The target is an anti-sigma factor antagonist, possibly a single domain of it.

Target sequence: MAETEGAAVPERLLITRTTTGDGVSLVVLAGEVDLDGSGRLREVLLASVESAPGTVVDFGEVGFLDSSGINVLISAHRAAESRGVWFRLAAPRDAVERVLRLVGVDALIPCYPSVERALTA

Starting nanobody, numbered sequentially along the chain: QVQLVESGGGLVQPGGRLRLSCAASGFTFPIIAAQWYRQSPGTERELVAAINIRKGETDYGDSVKGRFTISRDNAKTTVYLEMNSLKPEDTATYYCSAFIDGRFYWGRGTQVTVSS

The two are predicted to dock like this:
Amino acid sequence: MAETEGAAVPERLLITRTTTGDGVSLVVLAGEVDLDGSGRLREVLLASVESAPGTVVDFGEVGFLDSSGINVLISAHRAAESRGVWFRLAAPRDAVERVLRLVGVDALIPCYPSVERALTA
Amino acid sequence: QVQLVESGGGLVQPGGRLRLSCAASGFTFPIIAAQWYRQSPGTERELVAAINIRKGETDYGDSVKGRFTISRDNAKTTVYLEMNSLKPEDTATYYCSAFIDGRFYWGRGTQVTVSS
Repeated sequence: MAETEGAAVPERLLITRTTTGDGVSLVVLAGEVDLDGSGRLREVLLASVESAPGTVVDFGEVGFLDSSGINVLISAHRAAESRGVWFRLAAPRDAVERVLRLVGVDALIPCYPSVERALTA
Repeated sequence: QVQLVESGGGLVQPGGRLRLSCAASGFTFPIIAAQWYRQSPGTERELVAAINIRKGETDYGDSVKGRFTISRDNAKTTVYLEMNSLKPEDTATYYCSAFIDGRFYWGRGTQVTVSS
């Protein structure tokens, strides 16, 4: 079995966090959200929830999302609820949108077709 | 406490059939949704099949559509993957994931090898 952790393997998930003029955290994801990237994503999302009145997670460039990634989203959502801040998903593409809907996460976590809609909701 | 155990894997010839099982134990809540993933050495993990048990909806990866069927038992403690018309390309470790009491759990995987 090939080792993926700690080896010279290209990053499969890129995470960029920026802050809007209103202090909202925009977390932009690109690539694949799975076990390998879940730890980093968890750290970023929890930090975002702790420091901002709201967080938008942009899935526009995400091609794959599995149960490990979904657990991270659920954890961040719960953390946001406990702190009284909002947490929204934006712009999932076909495969990711289908997984979120099939699991029922789209009924648990507000999900919008675009970042603009998530920011103005 | 919650444990998922996959079984039913093995060595099978091309064109053959296997039925994988994923049994949940150590909990009192039903499985609400489940997925099967697979991974071959040197490849990325891919979604094979998914089921929303509450809604009764299923979905499949393109490479297995029409050949594989995901289902569950009436007690919602076991999820199955019926695998028909198996090909060498289906050789992989198959992992079950199930949504129970607000989060997903993973099994340890079961090996499926399709070879003449």

All structures and outcomes here are computed predictions, and none has been tested experimentally.

## Variant 1: Position 102

Problem: The binder's Gly102, in CDR3, hydrogen-bonds through its backbone to target Arg78. Should I expect Gly102→Trp to boost binding?

Solution: No, expect a decline. Tryptophan packs against target Arg78 and Leu108, but the hydrogen bond disappears. The added packing may not repay the loss of that bond and of glycine's flexibility. The starting design remains the baseline.

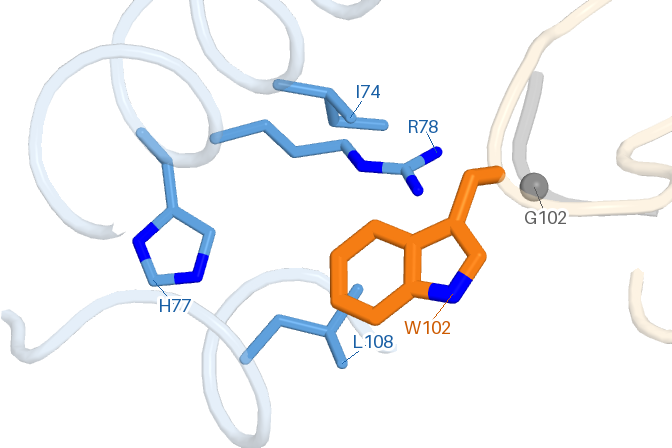
Gly102→Trp is shown near target Ile74, His77, Arg78 and Leu108, with the old residue gray, the new one orange and the target's residues blue. Each close-up shows one of several predicted models, with close polar atoms joined by dashes; the text counts only contacts that most of the models share.

## Variant 2: Position 51

Problem: The binder's Ile51, in CDR2, only grazes target Leu102. What is the predicted binding consequence of Ile51→Tyr?

Solution: Decline, and a large one. Tyrosine also just grazes target Leu102, while other binder residues gain contacts. These changes do not explain the drop; perhaps the ring fits poorly within the nanobody itself.

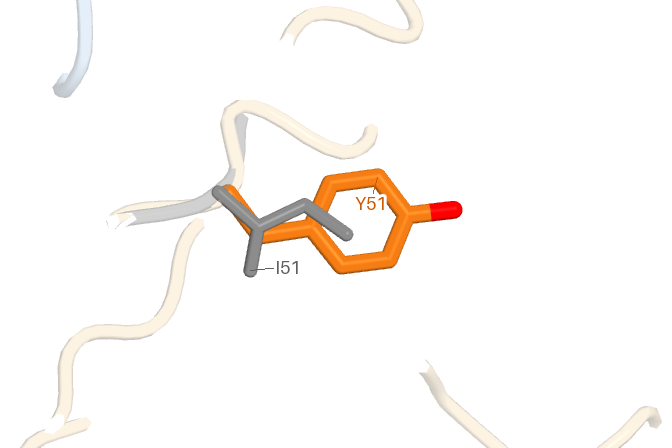
Ile51→Tyr is shown, with no target residue near enough to draw.

## Variant 3: Positions 29 and 102

Problem: The binder's Phe29, in CDR1, has no lasting target contact, while Gly102 bonds to target Arg78. Would Phe29→Leu/Gly102→Trp strengthen the modelled grip?

Solution: No, it weakens it. Leu29 makes no lasting contact either. Trp102 lies against target Ile74, Arg78 and Leu108, but again gives up the backbone hydrogen bond.

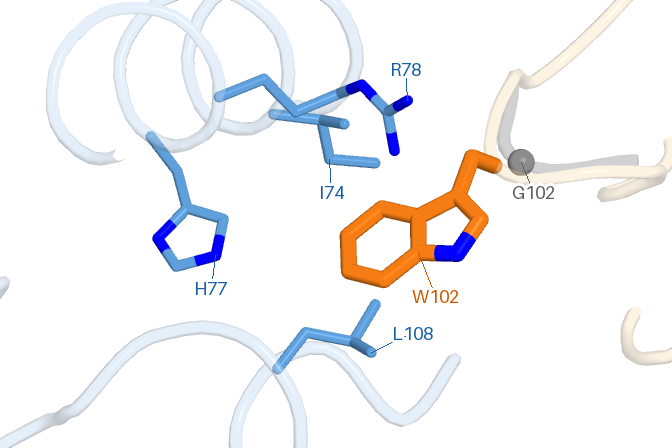
Gly102→Trp is shown with target Ile74, His77, Arg78 and Leu108.

## Variant 4: Positions 99 and 102

Problem: In the binder's CDR3, Phe99 rests on target Ile74, and Gly102 bonds to target Arg78. Is Phe99→Met/Gly102→Trp predicted to be a help, a hindrance or neither?

Solution: A help, and the pair enters the baseline. Met99 brushes target Ile74, Val103 and Val105, while Trp102 settles against target Gly104 and Leu108. Since tryptophan alone fares worse, methionine makes the difference here. Its flexible chain may leave the bulky ring room to settle on this nonpolar patch.

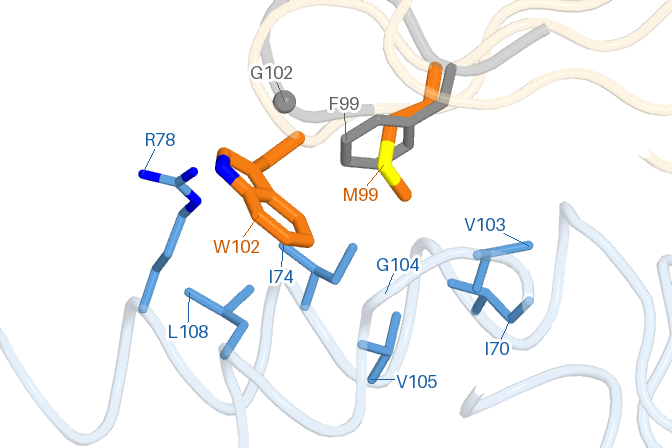
Phe99→Met/Gly102→Trp is shown with target Ile74, Val103, Gly104, Val105 and Leu108.

## Variant 5: Positions 35, 52, 59 and 102

Problem: The binder's Gln35 hydrogen-bonds to target Ser67, and Asn52 to the backbone of target Leu102. Its Asp59 forms a salt bridge with target Arg98, and Trp102 covers target Gly104 and Leu108. Would Gln35→His/Asn52→Val/Asp59→Tyr/Trp102→Tyr make the binder better?

Solution: Probably not; predicted binding is far worse, with no reliable placement on the target. Valine cannot make asparagine's side-chain hydrogen bond, and tyrosine cannot make a salt bridge, but no single mutation can be blamed.

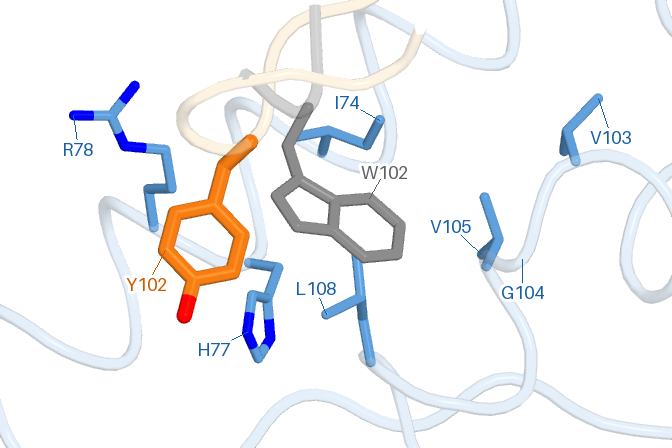
Trp102→Tyr is shown with target Ile74, Arg78, Gly104 and Leu108.

## Variant 6: Position 104

Problem: The binder's Phe104, in CDR3, packs against target Ser67, Ile70 and Val103, and its backbone hydrogen-bonds to target Asn71. Determine whether Phe104→His retains, exceeds or falls short of the baseline's predicted binding.

Solution: It falls far short, and the binding pose becomes uncertain. Histidine's smaller, more polar ring probably covers this partly hydrophobic spot poorly.

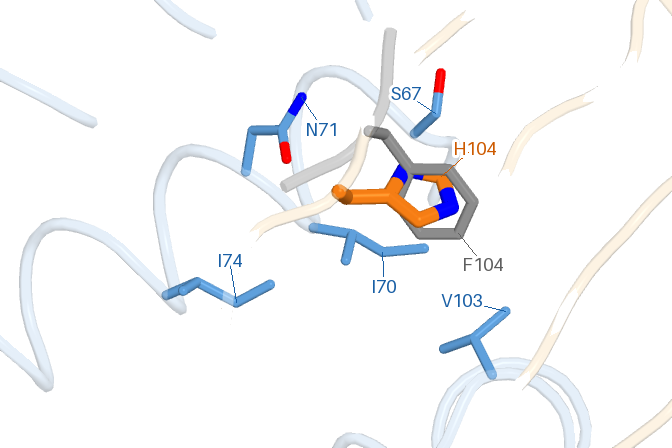
Phe104→His is shown with target Ser67, Ile70, Asn71 and Val103.

## Variant 7: Position 31

Problem: The binder's Ile31, in CDR1, has no consistent contact with the target. Should I expect Ile31→Met to boost binding?

Solution: Yes, a large boost is predicted, and Met31 joins the baseline. It makes no consistent contact either. Elsewhere, the binder's Trp102 gains packing with target Val105, while Ala50 loses its packing with target Leu102. These small shifts hardly explain the gain, which may reflect an indirect effect on loop shape.

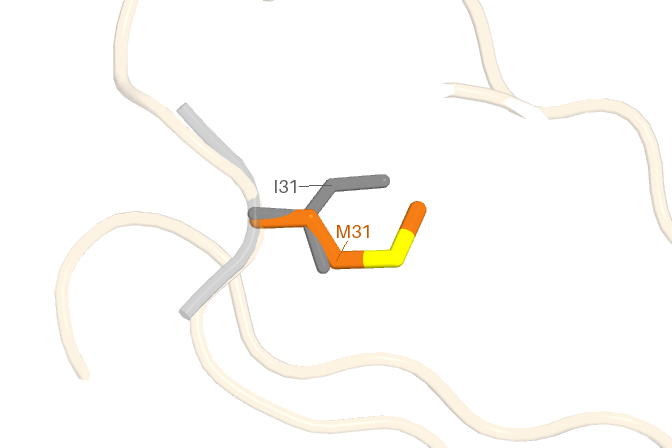
Ile31→Met is shown, with no target residue within drawing range.

## Variant 8: Positions 32, 101, 103 and 104

Problem: The binder's Ile32 skims target Val103, Arg103 skims target Asn71, and Asp101 has no stable contact. Its Phe104 sits on target Ser67, Ile70 and Val103 and bonds to target Asn71. What is the predicted effect of Ile32→Gln/Asp101→Asn/Arg103→Gln/Phe104→Tyr?

Solution: Improvement, so all four are carried forward. Tyr104 keeps phenylalanine's contacts except target Val103, against which the binder's Met99 now packs. Gln32 has no stable contact, while Asn101 and Gln103 lightly touch target Arg78 and Asn71, respectively. The binder's framework Arg45 gains a salt bridge to target Asp66. That may contribute, but the credit belongs to the group.

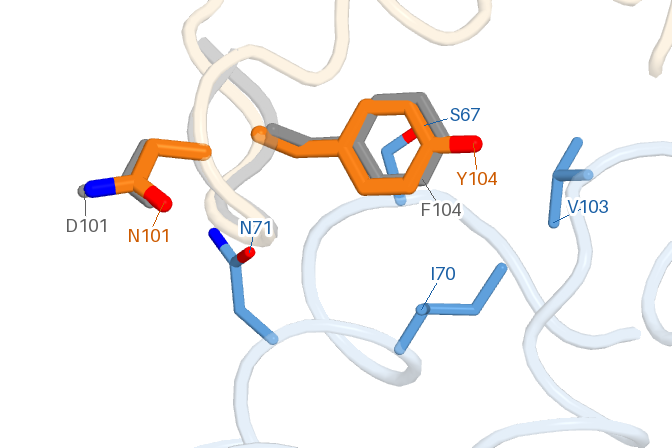
Asp101→Asn/Phe104→Tyr is shown with target Ser67, Ile70, Asn71 and Val103.

## Variant 9: Positions 35, 50, 101 and 104

Problem: The binder's Gln35 now brushes target Ser67, Ile70, Val99 and Val103. Its Ala50 grazes target Leu102, Asn101 grazes target Arg78, and Tyr104 rests on target Ser67 and Ile70. Would Gln35→Met/Ala50→Phe/Asn101→Tyr/Tyr104→Trp strengthen the modelled grip?

Solution: No, it weakens it greatly, leaving no dependable pose. The added bulk may crowd the interface, though the mutations' effects cannot be separated.

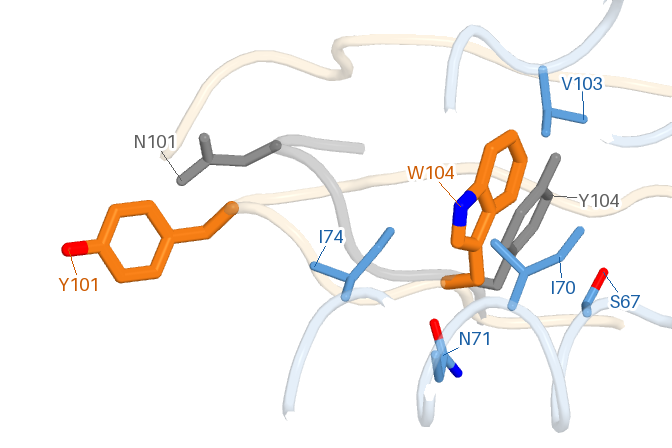
Asn101→Tyr/Tyr104→Trp is shown with target Ser67, Ile70, Asn71, Ile74 and Val103.

## Variant 10: Position 59

Problem: The binder's Asp59, in CDR2, pairs with target Arg98. What is your verdict on Asp59→Glu: a predicted help, a hindrance or neither?

Solution: Neither, really. Glutamate keeps the salt bridge and adds packing against target Arg98 and Leu102. The shared negative charge seems to matter more than length. The baseline keeps Asp59.

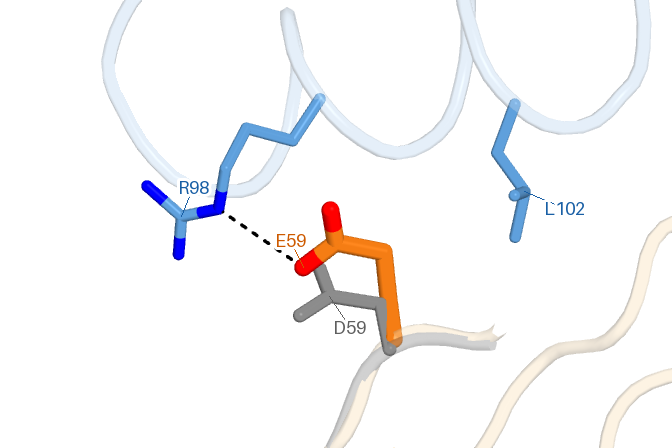
Asp59→Glu is shown with target Arg98 and Leu102.

## Variant 11: Positions 52 and 58

Problem: In the binder's CDR2, Asn52 packs against target Leu102 and hydrogen-bonds to its backbone, while Thr58 just reaches the same leucine. Would Asn52→Arg/Thr58→Val make the binder better?

Solution: Probably not; it looks far worse, and no trustworthy complex is predicted. A long, positive arginine may be unable to replace asparagine's short hydrogen bond, especially near target Arg101. Val58 could also contribute.

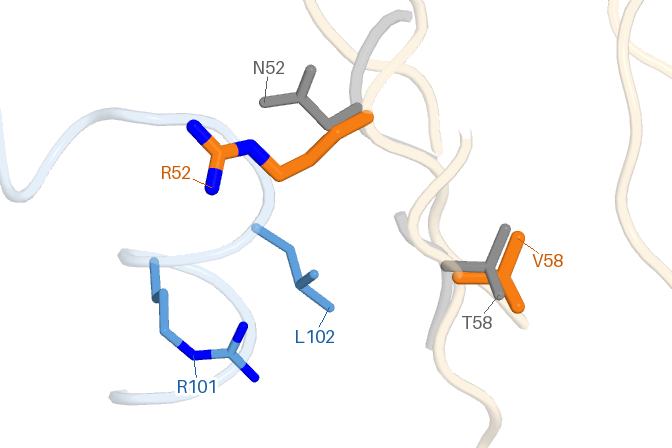
Asn52→Arg/Thr58→Val is shown with target Arg101 and Leu102.

## Variant 12: Positions 97 and 104

Problem: The binder's Ser97, in CDR3, hydrogen-bonds to target Ser67, and Tyr104 lies against target Ser67 and Ile70. Does Ser97→Thr/Tyr104→Lys retain, exceed or fall short of the baseline's predicted binding?

Solution: It falls far short, with no convincing pose. Lysine puts a charge where a ring covers hydrophobic surface, and threonine's extra methyl may crowd target Ser67. Either could be responsible.

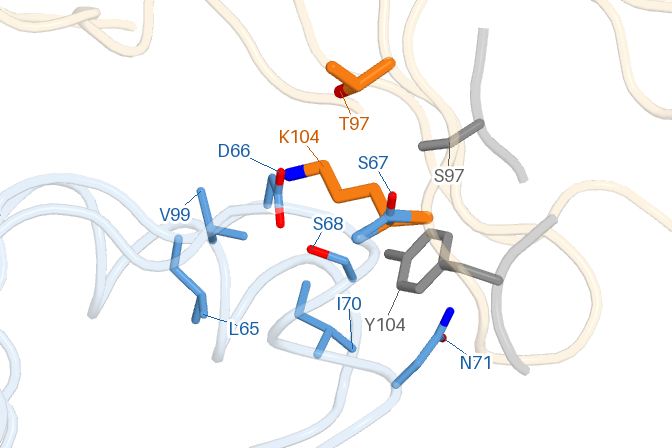
Ser97→Thr/Tyr104→Lys is shown with target Asp66, Ser67, Ile70 and Asn71.

## Variant 13: Positions 33, 51, 59 and 104

Problem: The binder's Ala33 packs against target Val103, and Ile51 skims target Leu102. Its Asp59 pairs with target Arg98, and Tyr104 covers target Ser67 and Ile70. Should I expect Ala33→Val/Ile51→Ala/Asp59→Asn/Tyr104→Gln to boost binding?

Solution: No, expect a steep decline, with the binder's placement left uncertain. Losing both the negative charge and the aromatic ring is a plausible cause, though neither loss is isolated here.

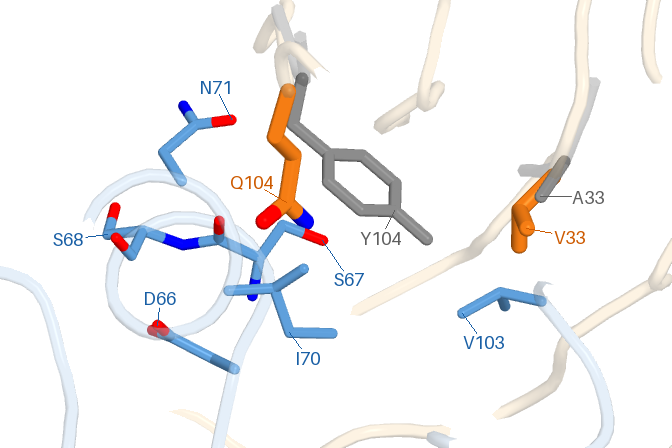
Ala33→Val/Tyr104→Gln is laid onto the baseline's pose, near target Ser67, Ile70, Asn71 and Val103.

## Variant 14: Position 99

Problem: The binder's Met99 packs against target Val103. What is the predicted binding consequence of Met99→Phe, which restores the starting residue?

Solution: Decline, a severe one, with no reliable pose. As in variants 1 and 4, methionine does better than phenylalanine when the binder carries Trp102. Two rigid rings may compete for space on this patch.

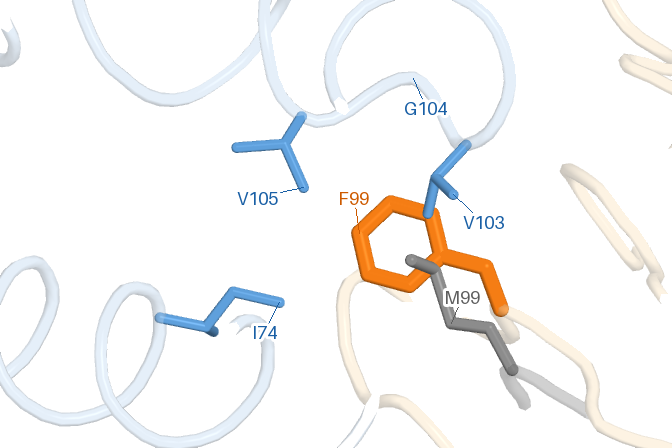
Met99→Phe is shown with target Ile74, Val103, Gly104 and Val105.

## Variant 15: Position 104

Problem: The binder's Tyr104 packs against target Ser67 and Ile70, with a backbone hydrogen bond to target Asn71. Would Tyr104→Thr strengthen the modelled grip?

Solution: No, it weakens it sharply. Threonine touches target Ser67 and Asn71 and hydrogen-bonds to the backbone of Ser67, but loses the Ile70 packing and the bond to Asn71. A small polar side chain apparently cannot stand in for the ring.

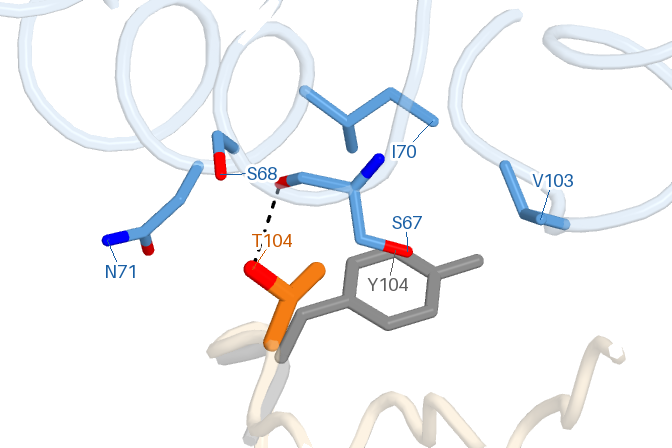
Tyr104→Thr is shown with target Ser67, Ser68, Ile70 and Asn71.

## Variant 16: Positions 50, 51, 59 and 104

Problem: The binder's Ala50 and Ile51 lightly touch target Leu102, Asp59 pairs with target Arg98, and Tyr104 covers target Ser67 and Ile70. Is Ala50→Met/Ile51→Ser/Asp59→Arg/Tyr104→Thr predicted to help, hinder or do neither?

Solution: It hinders greatly, and no credible pose emerges. Thr104 is already costly alone, and Arg59 would probably repel target Arg98.

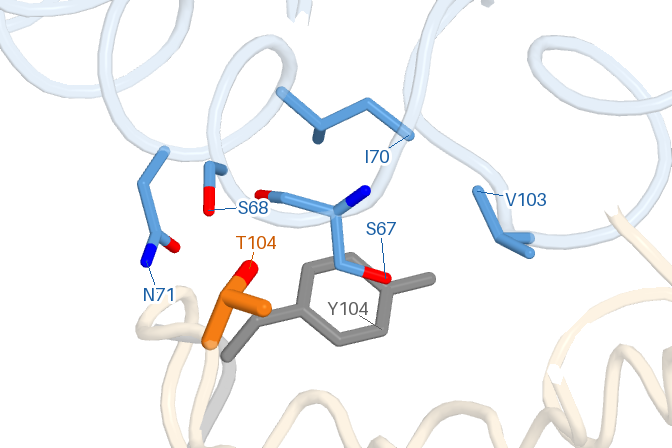
Tyr104→Thr is laid onto the baseline's pose, near target Ser67, Ile70, Asn71 and Val103.

## What the target wants

The best design is variant 8, predicted to bind far better than the start, with a confidently modelled interface. It carries Ile31→Met/Ile32→Gln/Phe99→Met/Asp101→Asn/Gly102→Trp/Arg103→Gln/Phe104→Tyr.

Final sequence: QVQLVESGGGLVQPGGRLRLSCAASGFTFPMQAAQWYRQSPGTERELVAAINIRKGETDYGDSVKGRFTISRDNAKTTVYLEMNSLKPEDTATYYCSAMINWQYYWGRGTQVTVSS

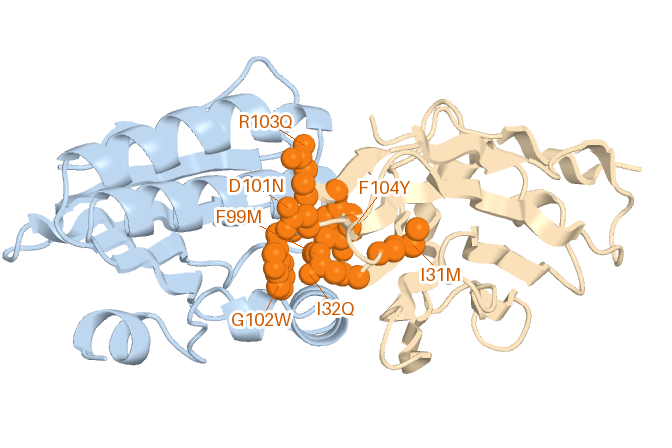
The final complex shows the target in pale blue, the binder in pale orange and the side chains that differ from the start as orange spheres.

The predictions favor a CDR3 that covers the target's hydrophobic surface. Binder position 104 suits tyrosine or phenylalanine over target Ser67 and Ile70. Flexible Met99 on target Val103 works with Trp102 on target Ile74, Gly104 and Leu108. Met31 is also favored, despite making no steady contact.

In CDR2, they favor an acidic residue at 59 facing target Arg98, and keeping Asn52 against the backbone of target Leu102. The binder's Ser97 and framework Tyr37, Arg45 and Trp106 hold the target's stretch from Phe64 to Ser68, though none is tested alone.

They disfavor histidine or threonine at binder position 104, Phe99 together with Trp102, and tyrosine at 51. Variants that replace Asn52, remove the acid at 59, or put tryptophan, lysine or glutamine at 104 also fare badly, but always alongside other mutations, so those warnings are less certain.